An asparagine sits on a helix of our target, where the antibody's long heavy-chain CDR3 loop meets it with hydrogen bonds. The target is a bacterial nucleotidyltransferase domain protein, and the binder is an antibody Fv. Every structure and outcome here is a computer prediction, untested by experiment.

The target sequence: MPINEEILKIKDIILNSVDCERIYLFGSYAYGTPTADSDYDFYVVLKDDFPEKPIIAMEMINRSLMNFNTRMPIDVLANYKNRFEYRSSQPTIERKINKEGILLYG

The starting antibody: VH: QVHLVQSGAEVKEPGSSVTVSCKASGGSFSRRVISWVRQAPGQGLEWMGGILIARGLTTSAQRFQGRVTFTADESTTTVYMDLSSLRSDDTAVYYCARGLGEIPPNSKEIRNVPFDSWGQGTLVTVSS VL: EIVMTQSPATLSLSSGERATLSCRASRSVYINLAWYQQKPGQAPRLLIYDIFIRETGFSARFAGSGSGTEFTLTISSLQSEDSAIYYCQQSRKGEPPTFGQGTKVEIK

The predicted pose of the binder on its target:
Amino acid sequence: MPINEEILKIKDIILNSVDCERIYLFGSYAYGTPTADSDYDFYVVLKDDFPEKPIIAMEMINRSLMNFNTRMPIDVLANYKNRFEYRSSQPTIERKINKEGILLYG
Amino acid sequence: QVHLVQSGAEVKEPGSSVTVSCKASGGSFSRRVISWVRQAPGQGLEWMGGILIARGLTTSAQRFQGRVTFTADESTTTVYMDLSSLRSDDTAVYYCARGLGEIPPNSKEIRNVPFDSWGQGTLVTVSS
Amino acid sequence: EIVMTQSPATLSLSSGERATLSCRASRSVYINLAWYQQKPGQAPRLLIYDIFIRETGFSARFAGSGSGTEFTLTISSLQSEDSAIYYCQQSRKGEPPTFGQGTKVEIK
Repeated sequence: MPINEEILKIKDIILNSVDCERIYLFGSYAYGTPTADSDYDFYVVLKDDFPEKPIIAMEMINRSLMNFNTRMPIDVLANYKNRFEYRSSQPTIERKINKEGILLYG
Repeated sequence: QVHLVQSGAEVKEPGSSVTVSCKASGGSFSRRVISWVRQAPGQGLEWMGGILIARGLTTSAQRFQGRVTFTADESTTTVYMDLSSLRSDDTAVYYCARGLGEIPPNSKEIRNVPFDSWGQGTLVTVSS
Repeated sequence: EIVMTQSPATLSLSSGERATLSCRASRSVYINLAWYQQKPGQAPRLLIYDIFIRETGFSARFAGSGSGTEFTLTISSLQSEDSAIYYCQQSRKGEPPTFGQGTKVEIK
């Protein structure tokens, strides 16, 4: 099973930090090829009316994660729902995430 | 240590109303939802709705809309469930329960979550 | 609304045996699946959330698994204090929370 307790605890920290539509796990842990050097990769689909820019949402999440004890690097990307959906229709990382990512919330 | 303490058992006539209180202590409740779940004798669990104490934001199950009201007194961290137009199939133990996790600041809605702390239950009996 | 169906209704086993409880959702609940333990005369206790995260205070003998629509609670070595009714519950976004009808676990 690619999802572990750490991944789900990080998802909960994200959910407690920002008002979002969806949270995806992507990258090697989602696609089944994790190594000792792999990151945990999260994509946060924000509500379109989220009051801050996506870069600020990522900063808020990273600040909330500062005290979470893990040896794995955590990468967080974010965008508004309408932007995520538009980018998913193009040859982008969002298209792969929407198609192959693991939906942790939404 | 989170504690949810509910008001005592009630015996009610059909057509009347009941108020069950739930006082929360021993933890953070500012961004937590207090929900209500009932259990008829020998039956399973049925979610009724809930309230976010700090902002009074509520949600209720469709089958209880029009009959159930949730209110809160933030100064005492107490929530209230008012159920009106009681009938015999409302006889049940009514539990309050705290939602797992916090609601983000400025959220416009209550997020569905499991319940990590429960009150002791309040038996409401509606006589025939 | 999402219907949660548990089986079996009653599971009677000897102490030390492995108990396996099943929960099926009528539509996918993704990872939004919890288990509760309820002993007679008591409120339910949250046992497991997010399919397999065990709540503090429960033995490692309890394990959750599954995905999507089919979920399992396993008790690896049944103890007398595990005699209870177990409920699964979904909390999928945009759906009213619903519970299964329960599985009663008894020690012979």

We number each chain sequentially, which makes that asparagine the target's Asn16. The light chain lies nearby, over target Leu8 and the C-terminal residues. Each step is compared with the baseline, the best design so far.

We begin with heavy-chain E102N+R111V, a large predicted loss. In the baseline, Glu102 hydrogen-bonds through its backbone to target Asn16, while Arg111 bonds to the same asparagine and lies against Leu15 and Tyr105. Valine has neither arginine's reach nor its polar tip, which may matter, but the variant has no reliable pose to inspect.

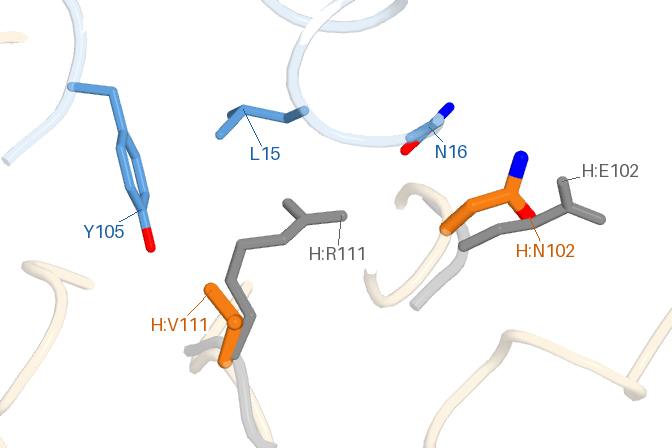
Heavy-chain E102N+R111V overlaid on the baseline pose, with old side chains gray, new ones orange, and target Leu15, Asn16 and Tyr105 blue. These views use one predicted model apiece and draw its polar contacts as dashes; the discussion ignores those that don't recur across predictions.

Heavy-chain S107G with light-chain K93R gives a poorer predicted binder. Glycine gives up the serine's hydrogen bond to target Asp19, and heavy-chain Arg111 loses its bond to Asn16. Light-chain Arg93 keeps the salt bridge to target Glu21 and adds a bond to its backbone, but remains near the like-charged Lys47. The cost could come from either mutation.

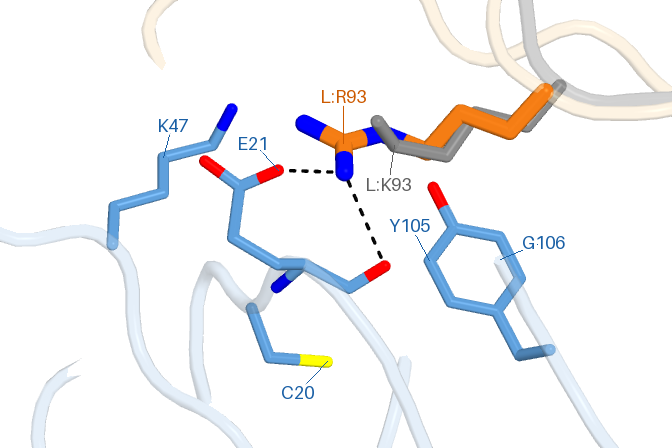
Light-chain K93R beside target Glu21, Lys47, Tyr105 and Gly106.

With light-chain I31V+F52I, predicted affinity is much higher. Valine touches target Leu8 and Leu104, just as isoleucine did. At position 52, the ring lay on target Ile3, Asn4 and Leu8, whereas isoleucine lies on Asn4, Glu5 and Leu8. A compact hydrophobic group may fit this helix better, though the mutations share the credit. Both enter the baseline.

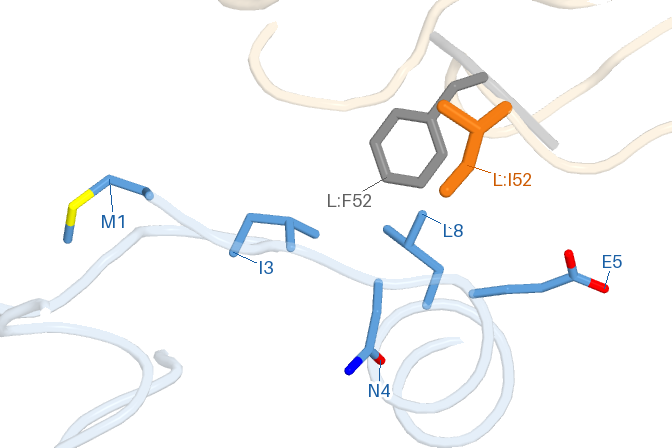
Light-chain F52I near target Ile3, Asn4, Glu5 and Leu8.

Heavy-chain R111M with light-chain I52S is computed to be strongly unfavorable. Methionine cannot replace arginine's hydrogen bond to target Asn16, and serine offers little hydrophobic surface to Leu8. These are inferences from the old contacts, since the variant's placement is uncertain.

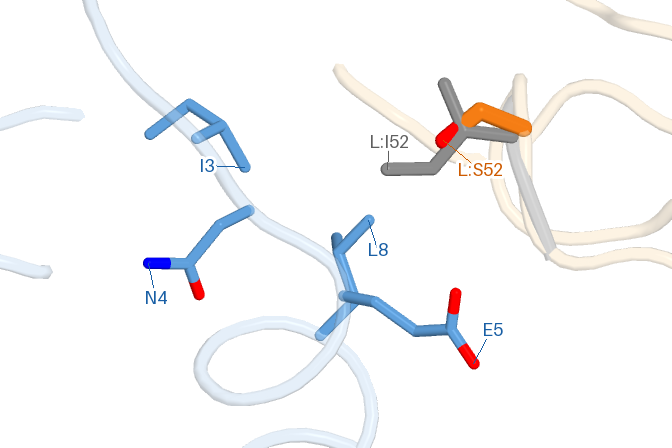
Light-chain I52S overlaid on the baseline pose, near target Asn4, Glu5 and Leu8.

Next comes heavy-chain S28N+N106H+S107A, a predicted gain. Position 28 makes no lasting contact before or after. Asn106 made none either, but histidine settles against target Val18, Asp19, Phe50 and Pro51 and hydrogen-bonds to the Asp19 backbone. Ala107 trades serine's bond to Asp19 for simple packing. The ring, offering both flat surface and polar nitrogens, is the likeliest contributor, and we carry all three forward.

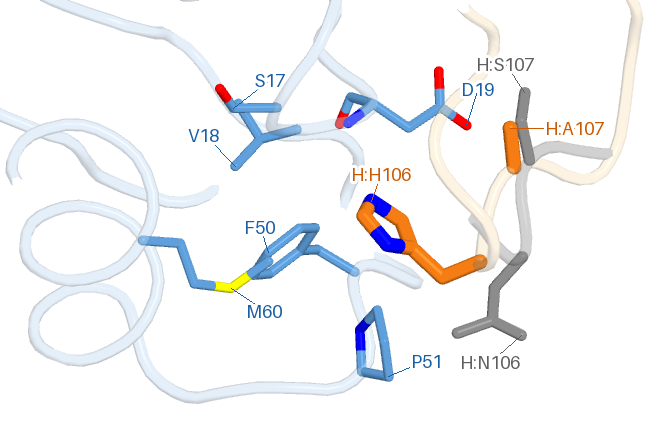
Heavy-chain N106H+S107A with target Val18, Asp19, Phe50 and Pro51.

Heavy-chain G101D with light-chain I52T is predicted to be severely damaging, and no convincing pose emerges. Gly101 only grazed target Asn16, and aspartate adds bulk and charge near a helix carrying the acidic Asp12. Threonine keeps isoleucine's branching but puts a hydroxyl where hydrocarbon met target Leu8. Either could be responsible.

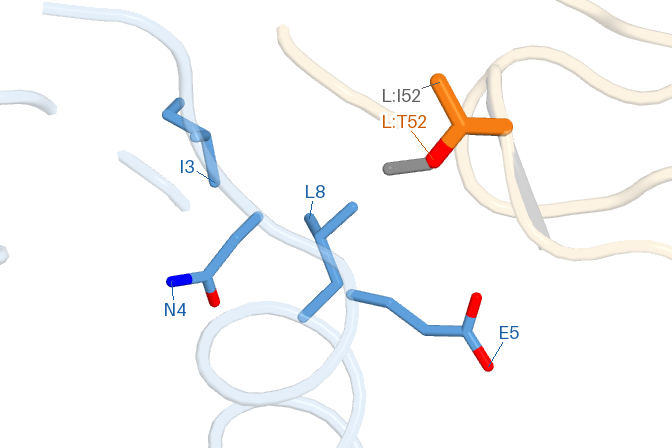
Light-chain I52T overlaid on the baseline pose, beside target Asn4, Glu5 and Leu8.

Predicted affinity is lower for heavy-chain R31H+K108R with light-chain D50Q. Heavy-chain position 31 loses a faint touch on target Asn16, while Arg108 preserves the salt bridge to Asp49. Light-chain Gln50 escapes the repulsion from target Asp12 and hydrogen-bonds to Lys11, Asp12 and the Leu8 backbone, but surrenders aspartate's salt bridge to Lys11. That charge pair may be worth more than the neutral bonds replacing it.

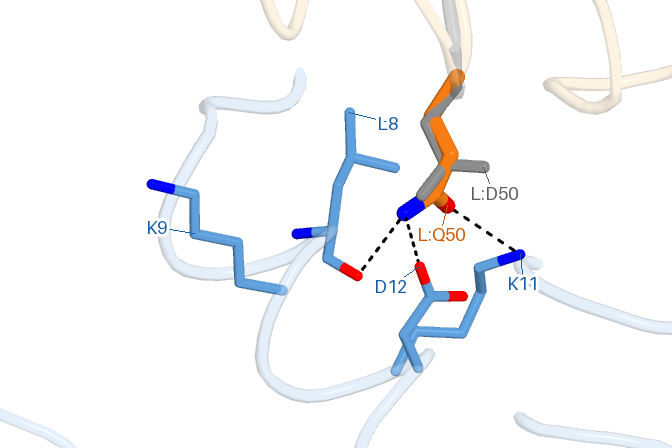
Light-chain D50Q among target Leu8, Lys11 and Asp12.

Heavy-chain H106S with light-chain V31I is computed to be unfavorable. Serine reaches only target Pro51, losing the histidine's packing on Val18, Asp19 and Phe50 and its hydrogen bond. Light-chain Ile31 touches target Leu104 in place of Leu8. This fits a useful role for the ring, although the isoleucine may also cost something.

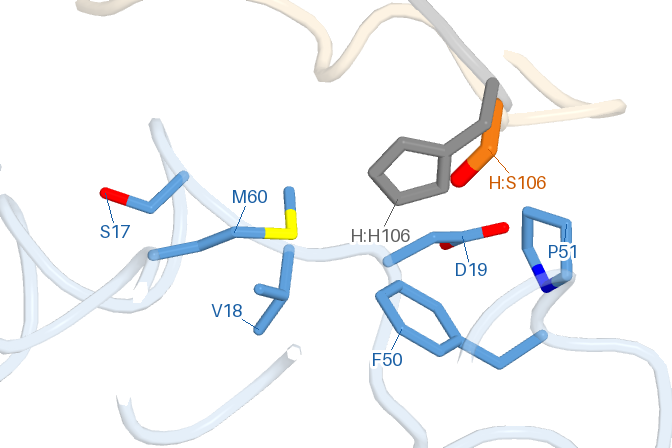
Heavy-chain H106S facing target Val18, Asp19, Phe50 and Pro51.

Pairing heavy-chain E102I with light-chain V31I brings a predicted loss. Ile102 keeps both the backbone bond and the packing on target Asn16, and light-chain Ile31 adds Leu104 to its Leu8 contact. The contacts do not explain this result.

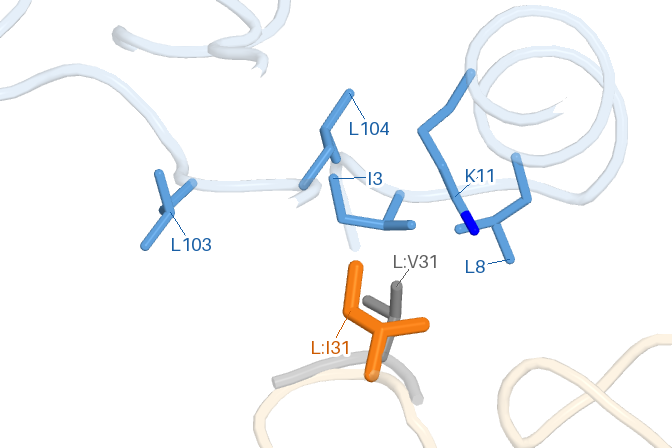
Light-chain V31I near target Leu8 and Leu104.

Heavy-chain G101L+R111K with light-chain V31I makes a far poorer predicted binder. Leu101 now presses on target Asp12 and Leu15. Lys111 stays on Tyr105 and bonds to the Leu15 backbone, but the bond to Asn16 disappears, as does heavy-chain Glu102's packing there. Light-chain Ile31 again swaps target Leu8 for Leu104. Perhaps leucine crowds the loop away from the asparagine.

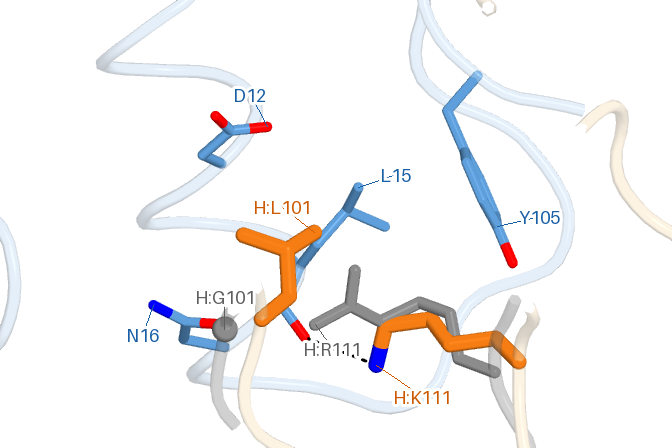
Heavy-chain G101L+R111K with target Asp12, Leu15, Asn16 and Tyr105.

Light-chain Y30L is predicted to be advantageous. Tyrosine touched only target Leu103, whereas leucine also meets Tyr105 and Gly106, and light-chain Arg92 gains a hydrogen bond to the Gly106 backbone. The smaller, nonpolar side chain seems to let the target's C-terminus nestle closer. Here a single mutation earns the credit, and it joins the baseline.

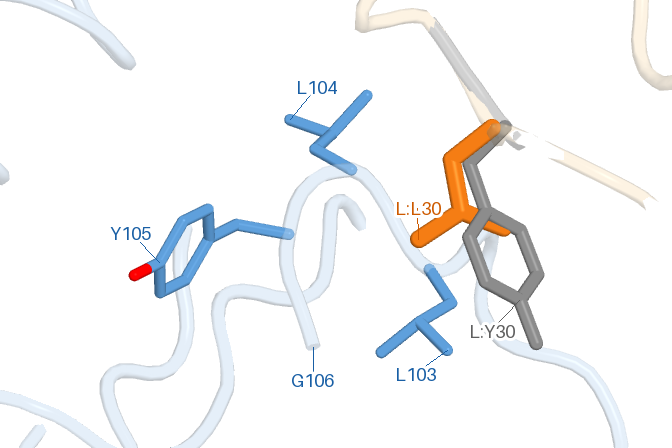
Light-chain Y30L beside target Leu103, Tyr105 and Gly106.

For heavy-chain R31K+P104D with light-chain K93L, predicted affinity falls sharply. In this baseline, heavy-chain Arg31 bonds to the target's Asn16 backbone, and Pro104 rests on Ser17 and Val18. Aspartate would replace that rigid, nonpolar ring with a charge, and leucine cannot keep light-chain Lys93's salt bridge to target Glu21. Without a dependable pose, we cannot apportion the loss.

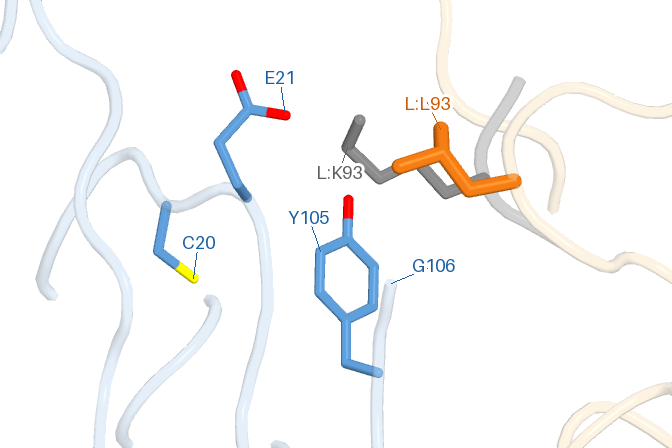
Light-chain K93L near target Glu21, Tyr105 and Gly106.

Light-chain R92K is predicted to be tolerated, with essentially no change. Lysine only brushes target Gly106, where arginine made a hydrogen bond, so that bond probably contributes little. This suggests the Y30L gain owes more to packing. The baseline keeps arginine.

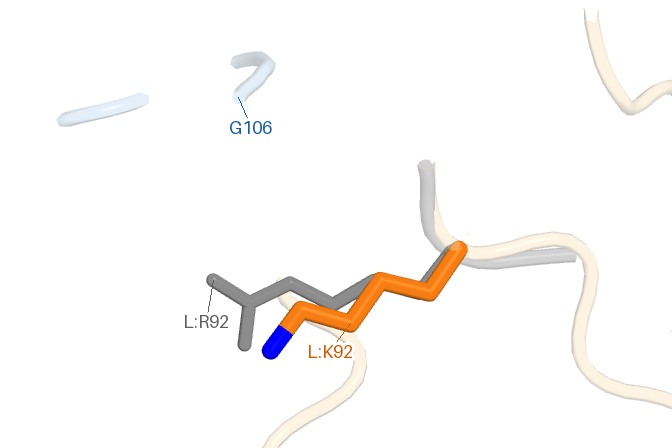
Light-chain R92K next to target Gly106.

Heavy-chain R111K with light-chain V31Y leaves predicted affinity about level. Lysine barely reaches target Leu15, Asn16 and Tyr105, while tyrosine extends from Leu8 to Ile3 and Leu104. A gain may be offsetting a loss, or both mutations may be mild. Neither is carried forward.

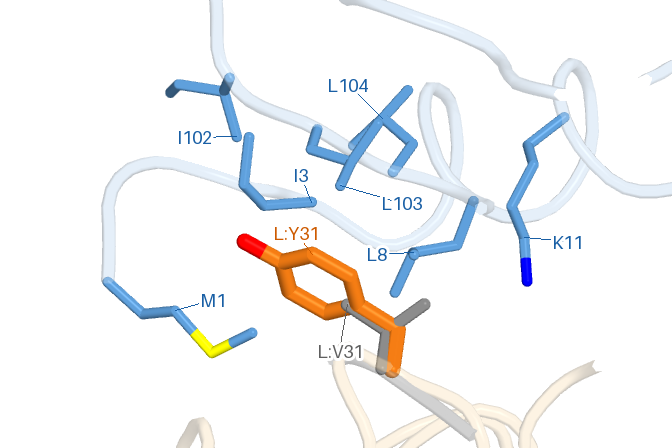
Light-chain V31Y among target Ile3, Leu8 and Leu104.

Heavy-chain E102T+R111S with light-chain K93W is computed to be highly unfavorable. Thr102 keeps the backbone bond to target Asn16 but loses the packing, and Ser111 has no lasting contact. Light-chain Trp93 covers target Tyr105 and Gly106 without the salt bridge to Glu21. Heavy-chain Arg31 also lets go of target Asn16, and light-chain Leu30 of Gly106, suggesting that the interface loosens on both chains.

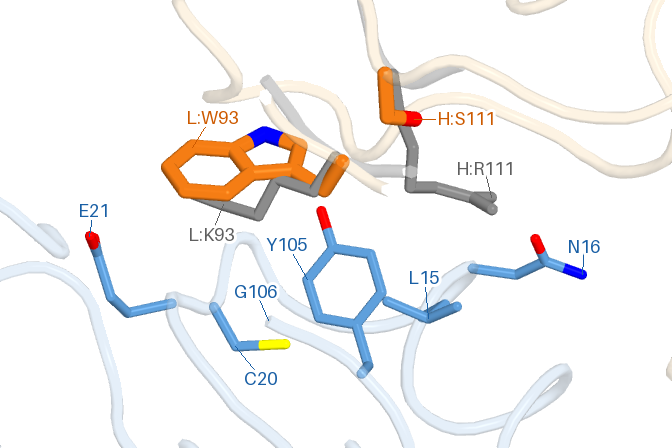
Light-chain K93W and heavy-chain R111S with target Leu15, Asn16, Glu21 and Tyr105.

Our best design, then, carries heavy-chain S28N+N106H+S107A and light-chain Y30L+I31V+F52I. It is a far better predicted binder than the start, and its interface is modelled with confidence.

Its sequence: VH: QVHLVQSGAEVKEPGSSVTVSCKASGGNFSRRVISWVRQAPGQGLEWMGGILIARGLTTSAQRFQGRVTFTADESTTTVYMDLSSLRSDDTAVYYCARGLGEIPPHAKEIRNVPFDSWGQGTLVTVSS VL: EIVMTQSPATLSLSSGERATLSCRASRSVLVNLAWYQQKPGQAPRLLIYDIIIRETGFSARFAGSGSGTEFTLTISSLQSEDSAIYYCQQSRKGEPPTFGQGTKVEIK

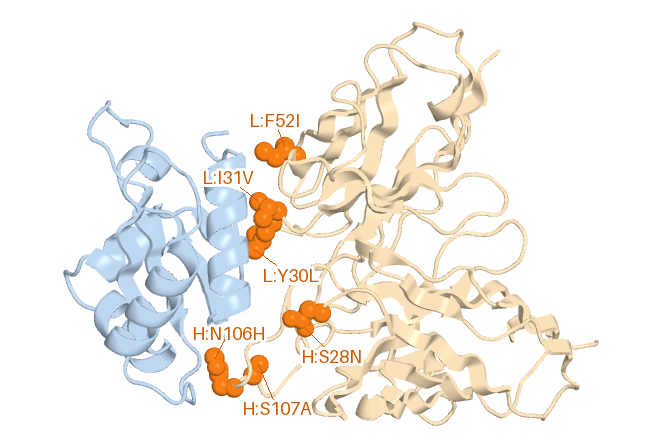
The whole final complex, with the target pale blue, the antibody pale orange, and side chains that differ from the start as orange spheres.

So what does this target want? Remembering that most mutations came in groups, the predictions favor a heavy chain that surrounds target Asn16 with Arg31, Glu102 and a long, positive residue at 111. Arginine is the safest choice there, although lysine holds level in one combination. They also favor Gly101, Pro104, and a histidine at 106 to cover target Val18, Asp19, Phe50 and Pro51.

On the light chain, they favor compact hydrophobic residues: Leu30 against the target's C-terminus, and Val31 and Ile52 against its Leu8. Position 92 accepts arginine or lysine. The preferred design also keeps its charge pairs, light-chain Asp50 with target Lys11, light-chain Lys93 with target Glu21, and heavy-chain Lys108 with target Asp49.

The predictions argue against added bulk at heavy-chain 101, uncharged residues at heavy-chain 111, small polar residues at light-chain 52, and giving up those salt bridges, even for new hydrogen bonds.